A minibinder against an Azospirillum response regulator

The surface this binder covers is a hydrophobic patch formed by two helices and a neighbouring loop, with serines along one side and acidic side chains around the rim. It belongs to a response regulator transcription factor from Azospirillum. Every structure and outcome here was computed, and none has been checked by experiment.

Target sequence: MRTVPTICVVDDDENVRDSLDSLLRSVGMKVCTFPSAEDFISYTGRTDCLITDLNMDGMDGLDLQAALRQRGCTFPIILMTAFPTPVVRNRSLDLGASAFLTKPLDPEDLLNSVESAVEPSSH

Starting binder, 64 residues: NSEEEVRRILEKVERLRERFRRGEVSSRRVRRILEFRLNQAYRYMPDAEELREFLEEAAEEYPD

Predicted complex (target, then binder):
Amino acid sequence: MRTVPTICVVDDDENVRDSLDSLLRSVGMKVCTFPSAEDFISYTGRTDCLITDLNMDGMDGLDLQAALRQRGCTFPIILMTAFPTPVVRNRSLDLGASAFLTKPLDPEDLLNSVESAVEPSSH
Amino acid sequence: NSEEEVRRILEKVERLRERFRRGEVSSRRVRRILEFRLNQAYRYMPDAEELREFLEEAAEEYPD
């Protein structure tokens, strides 16, 4: 029996946080949501995957990814943005993002990315 | 363009409904996927009122 994964979501839009919370819970995941990168950095609970918006006031999603990498965090990070560019995509992947998703999010692509990120590599 | 994006979304919704009819996905998951698409459409497609109305009605067809 495996533990239920905890998915953390950072986005300054309450509608996005609530939508992702509802969708991810529907597939059996625990969800914690945060309106800012700073709030997530203060969180000390379990994180099995982080989904973060890229474009936020204050600390943005690339800043958050870099800060977590510097702290030695190993959990998968998925970035999402309404304004994808090849430069930003490549930088997020170079920093070790598990996926880079474009808004408006396709919910089936999102679920596949999260499930793949938290799936144990057993065999 | 937004017309092509609307068409892509409608095609994905129809494929999702087919998966439900084949028993490959639960009613609850269909509803939550459709509600998610609706919320994204409000955020990113403010001129696509007919799509949003369609998604809202479609989600109500699938009990939680």

The binder's second helix lay across the patch, with Phe36 against target Leu20, Leu23, Leu105 and Pro107, and with Gln40 and Tyr44 along the target's loop. The first helix brought Lys12 and Arg19 to target Asp106 and Glu108. Each design was made from the current lead, initially this starting binder.

Arg32Gln + Arg37Lys greatly reduced predicted binding. On the second helix, Arg32 had hydrogen-bonded to target Ser22, and Arg37 had formed salt bridges with target Asp106 and Glu108. Both replacements are shorter and lack arginine's guanidinium group, but this design could not be placed reliably on the target, so the cause stayed uncertain.

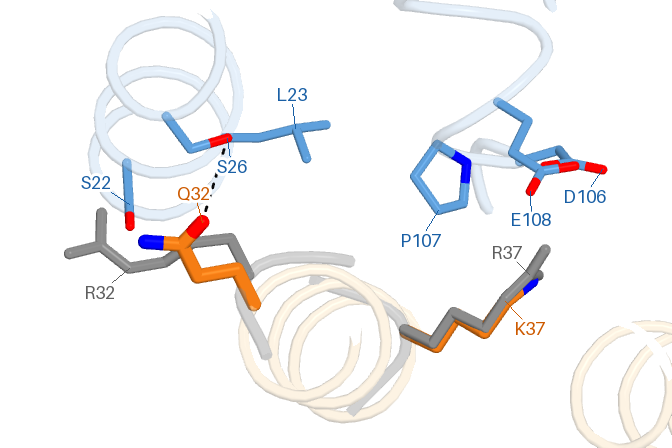
Arg32Gln + Arg37Lys near target Ser22, Ser26, Asp106 and Glu108, with old side chains gray, new ones orange and target residues blue. Dashes in these pictures mark polar contacts in a single prediction; the discussion ignores those that don't recur across predictions.

Arg28His + Arg32Lys improved predicted binding and became the current lead. His28 only grazed target Ser26, as the arginine had, while Lys32 still rested against Ser26 but gave up the hydrogen bond to Ser22. These contacts do not explain the gain.

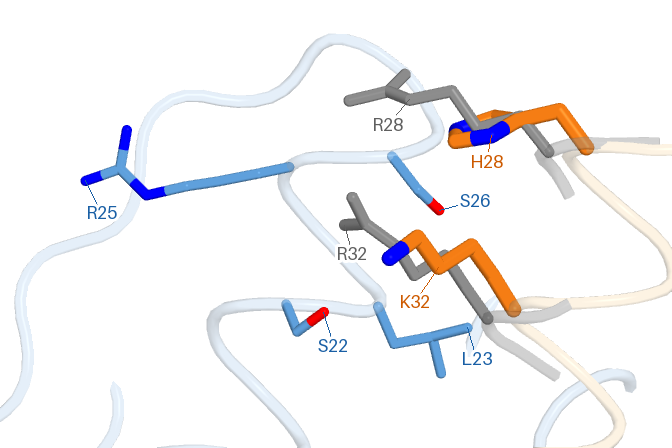
Arg28His + Arg32Lys beside target Ser22, Arg25 and Ser26.

With Phe36Met + Arg37Asn, predicted binding fell sharply. Methionine kept the target's leucines and Pro107 but no longer reached Ser19, and asparagine stayed on target Pro107 without the salt bridge to Asp106. Trading a rigid ring for a flexible chain, losing the charge, or both could account for it.

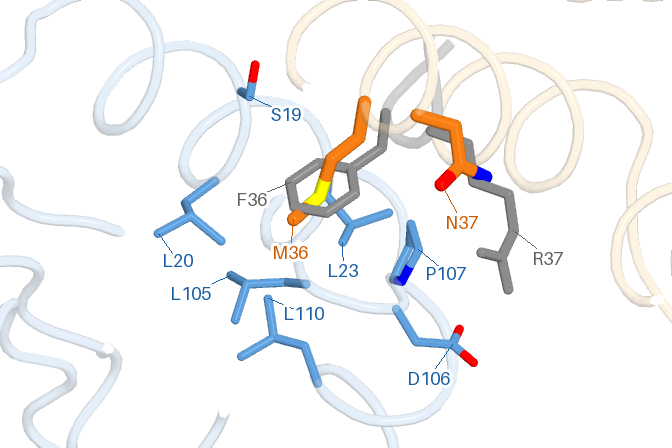
Phe36Met + Arg37Asn with target Leu20, Leu23, Asp106 and Pro107.

Phe36Val + Arg43Leu also reduced predicted binding greatly. The short valine lost target Leu20 and Leu105, probably leaving the patch poorly covered. Near the end of the same helix, Leu43 merely brushed target Asp13 and Val16, where arginine had made a salt bridge with Asp13.

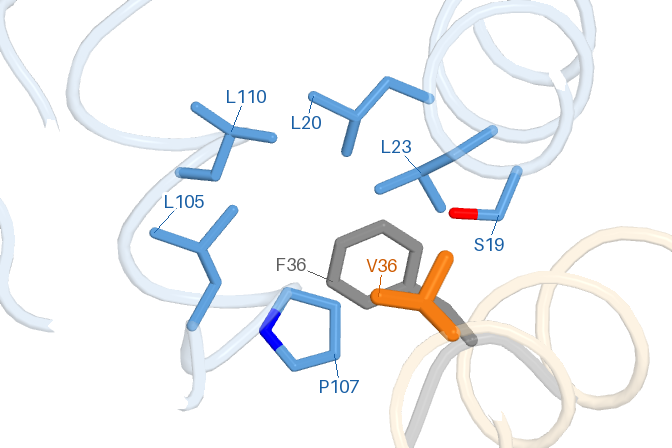
Phe36Val among target Leu20, Leu23, Leu105 and Pro107.

Phe36Met + Gln40Phe gave much weaker predicted binding and no dependable pose. Besides removing the ring from the hydrophobic patch, it removed the Gln40 amide that had hydrogen-bonded to the backbone of target Leu105. A phenylalanine one helical turn away was apparently no substitute.

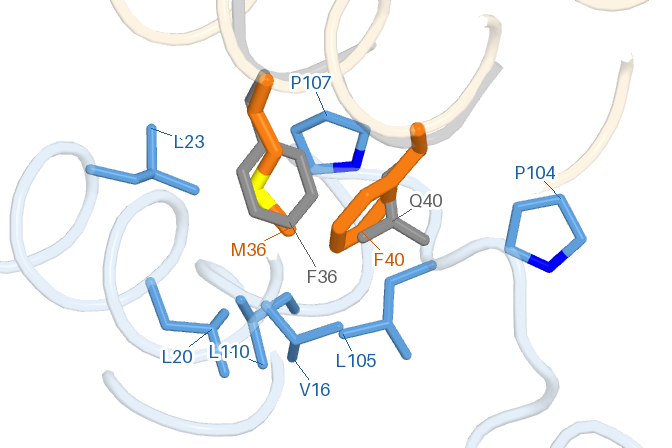
Phe36Met + Gln40Phe with target Val16, Leu20, Pro104 and Leu105.

Lys32Asp + Gln40Met left predicted binding about unchanged and was not kept. Asp32 was barely in reach of target Leu23 and Ser26. Met40 lay against target Pro104 and Leu105 as glutamine had, without the backbone hydrogen bond. That bond may therefore be dispensable when a side chain of similar length preserves the packing.

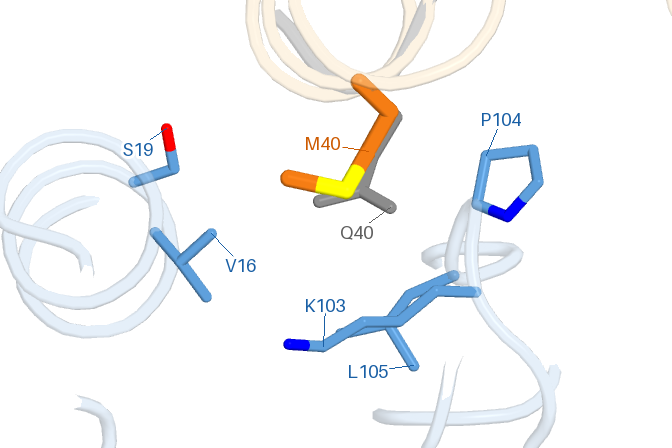
Gln40Met beside target Lys103, Pro104 and Leu105.

Arg29Glu + Ile33Arg improved predicted binding, and both second-helix mutations were carried forward. Ile33 had rested on target Pro107; arginine kept that contact and added a salt bridge with Glu108. Glu29 only skimmed target Ser26 and Val27, where Arg29 had packed against Val27. Arginine plausibly suits position 33 because its aliphatic stem covers the proline while its tip reaches the acidic rim, although neither mutation was tested alone.

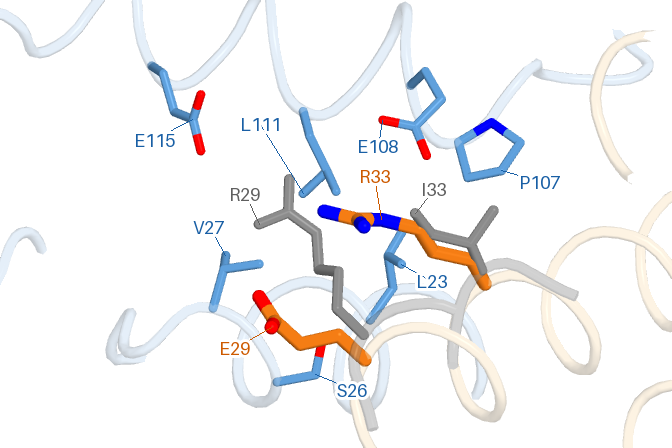
Arg29Glu + Ile33Arg near target Val27, Pro107 and Glu108.

Arg37Met + Gln40Phe reduced predicted binding. Met37 retained target Pro107 but could not pair with Asp106. Phe40 spread onto target Val16 and Lys103 and lost the hydrogen bond to Leu105. The wider nonpolar contact seemingly did not repay the polar interactions given up.

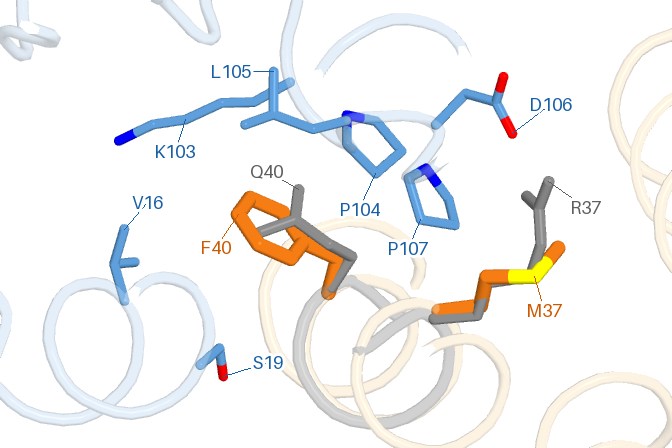
Arg37Met + Gln40Phe with target Val16, Lys103, Leu105 and Asp106.

For Phe36Leu + Met45Thr, predicted binding was far lower. Leucine held only target Leu20 and Pro107, whereas the ring had also reached Ser19, Leu23, Leu105 and Leu110. In the loop after the binder's second helix, Thr45 lost methionine's contact with target Pro104. Hydrophobicity alone may be insufficient at position 36 without the breadth of a ring.

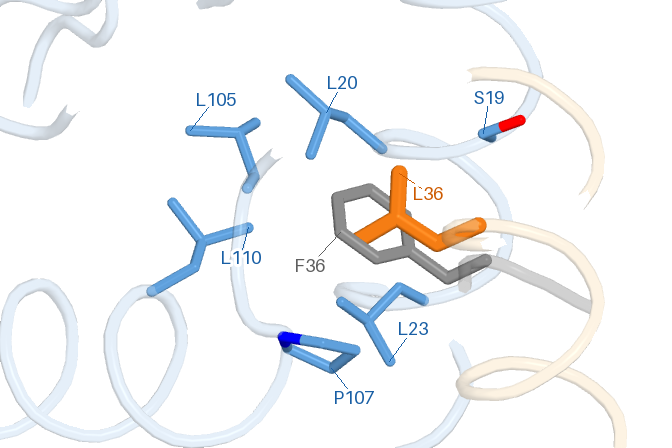
Phe36Leu among target Leu20, Leu23, Leu105, Pro107 and Leu110.

Lys12Met + Arg37Glu cut predicted binding severely, and the binder's placement became uncertain. Both original side chains had formed salt bridges with target Asp106, one from each helix. Neutralizing one and reversing the other would be expected to replace that attraction with repulsion.

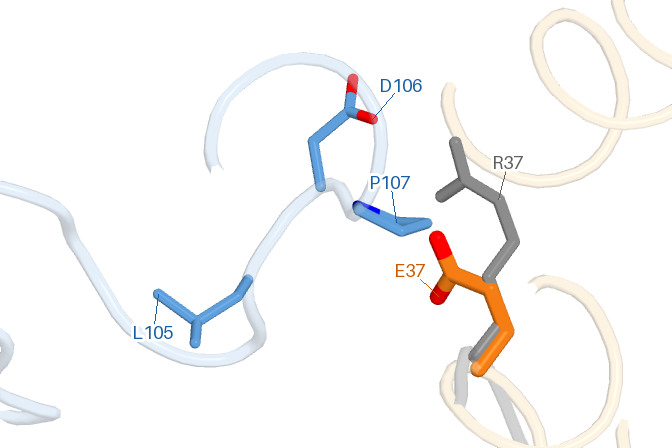
Arg37Glu beside target Leu105, Asp106 and Pro107.

Phe36Glu + Arg43Glu likewise brought a large drop in predicted binding, with no reliable pose. In the lead's arrangement, one carboxylate would sit among the target's leucines, where shedding its water is costly, and the other would face the like charge of target Asp13.

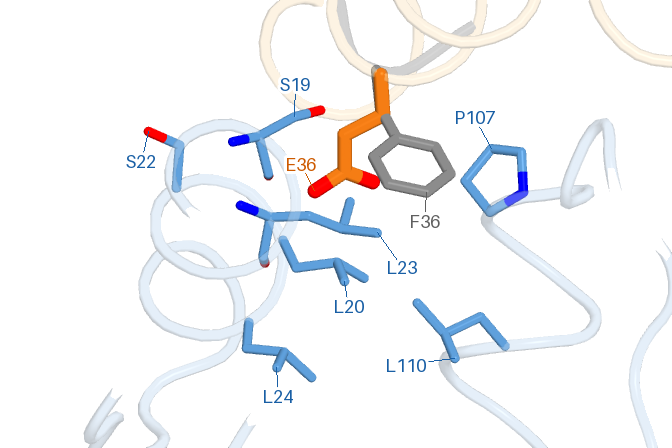
Phe36Glu laid onto the earlier design's pose, with target Leu20, Leu23 and Pro107.

Phe36Tyr + Arg37Trp greatly reduced predicted binding and gave no trustworthy placement either. Tyrosine adds just a hydroxyl, but it might find no partner among the target's leucines. Tryptophan adds bulk and removes the charge that paired with target Asp106, so the tyrosine cannot be singled out.

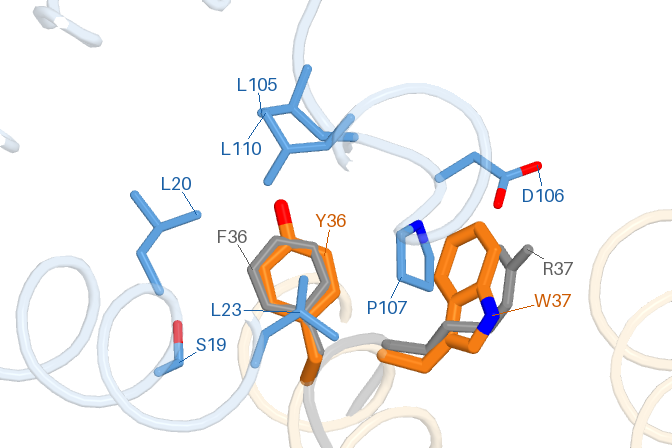
Phe36Tyr + Arg37Trp with target Leu20, Leu23, Asp106 and Pro107.

With Glu5Gln + Lys12Arg, predicted binding improved, and this design became the current lead. Both positions lie on the first helix. Gln5 remained at the fringe of target Pro104, while Arg12 kept the salt bridge with target Asp106 and added one with Asp109. A longer side chain spanning both carboxylates is a likely explanation, though removing Glu5's charge near an acidic surface may also have helped.

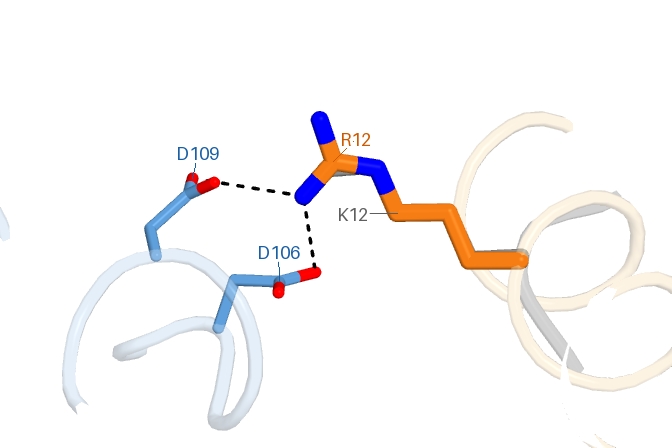
Lys12Arg with target Asp106 and Asp109.

Val13Gly + Leu16Val lowered predicted binding steeply and left the pose in doubt. Val13 had no consistent contact with the target, and Leu16 only grazed target Glu108, so the interface offers little explanation. Glycine and valine both favor helices less than the residues they replaced, and the smaller side chains may have loosened the binder's own core.

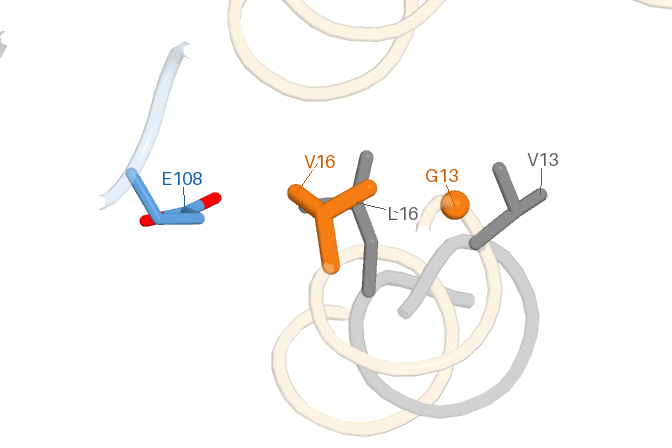
Val13Gly + Leu16Val near target Glu108.

Val13Gly + Asn39Gly also reduced predicted binding greatly. Position 13 still made no lasting target contact, and Gly39 lost asparagine's packing against target Ser19. That seems a small loss for so large an effect, and a glycine in each helix may have destabilized the fold.

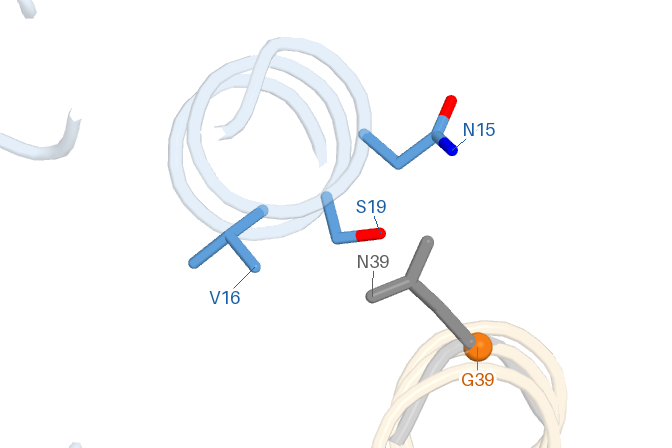
Asn39Gly beside target Asn15, Val16 and Ser19.

Arg37Val + Gln40Met weakened predicted binding. Valine kept target Pro107 but lost the salt bridge with Asp106, while Met40 gained target Val16 and gave up the hydrogen bond to Leu105. Since Gln40Met had been tolerated in another pairing, losing Arg37 is the likelier cause.

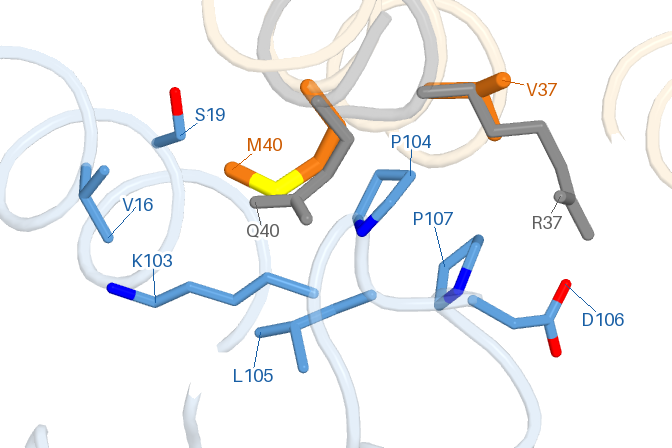
Arg37Val + Gln40Met with target Val16, Leu105, Asp106 and Pro107.

After Arg43Lys + Tyr44Met, predicted binding was much reduced and the binder shifted. Arg43 had paired with target Asp13, and Tyr44 had lain against target Ala82, Lys103 and Pro104, hydrogen-bonding to the lysine. In the new pose, Lys43 brushed target Thr3 and Met44 met target Gly28, suggesting that this end of the helix had helped to locate the binder.

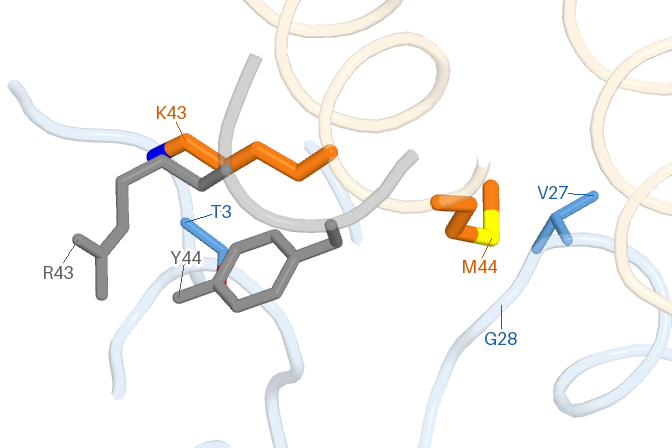
Arg43Lys + Tyr44Met near target Thr3, Val27 and Gly28, with the old binder laid onto the variant's pose.

Arg19Gln + Tyr44His made no appreciable difference to predicted binding, so the current lead stood. Gln19 lost the salt bridge with target Glu108. His44 stayed against target Lys103 and Pro104, without the hydrogen bond or the Ala82 contact. A ring on this loop may matter more than tyrosine's hydroxyl.

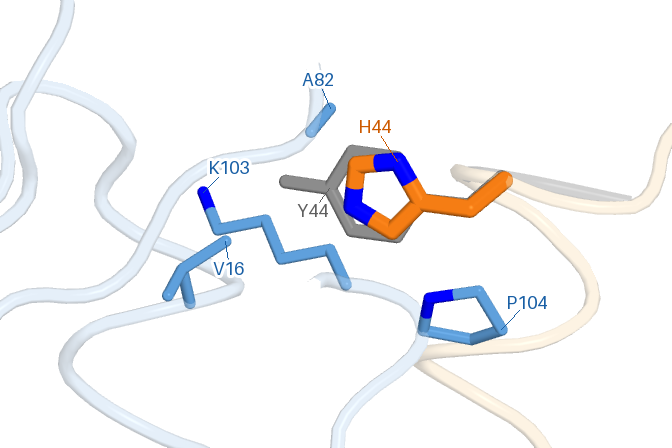
Tyr44His with target Ala82, Lys103 and Pro104.

Asn39Gln + Arg43Met left predicted binding essentially unchanged and was not adopted. Gln39 still rested on target Ser19. Met43 lost the salt bridge but lay against target Asp13 and Val16, so nonpolar packing may have stood in for the charge pair.

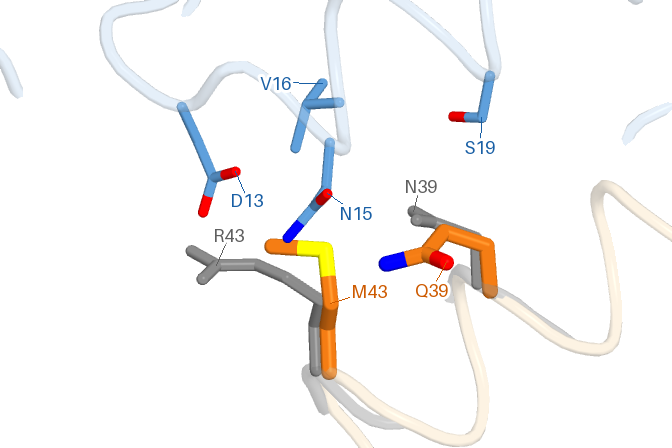
Asn39Gln + Arg43Met with target Asp13, Val16 and Ser19.

The best design overall carried Glu5Gln + Lys12Arg + Arg28His + Arg29Glu + Arg32Lys + Ile33Arg. Its predicted binding was greatly improved over the start, and its interface was modelled with confidence.

Final binder sequence: NSEEQVRRILERVERLRERFRRGEVSSHEVRKRLEFRLNQAYRYMPDAEELREFLEEAAEEYPD

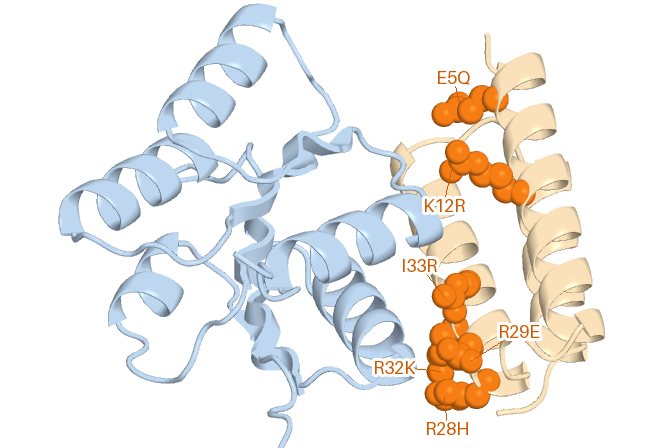
The final complex, with the target pale blue, the binder pale orange and the side chains that differ from the start as orange spheres.

The predictions favor a binder with phenylalanine at position 36, covering the target's leucines and Pro107, and arginines at 12, 33 and 37, facing target Asp106, Glu108 and Asp109. Every design that replaced Phe36 or Arg37 had lower predicted binding, although each carried a second mutation. Along the target's loop, they favor glutamine or methionine at binder position 40 and a ring, tyrosine or histidine, at 44. Binder positions 19, 32, 39 and 43 appear more accommodating, with either arginine or methionine serving at 43. The changes to avoid, on these predictions, are smaller or more polar side chains at 36, acidic ones facing the acidic rim, and glycines within the binder's helices.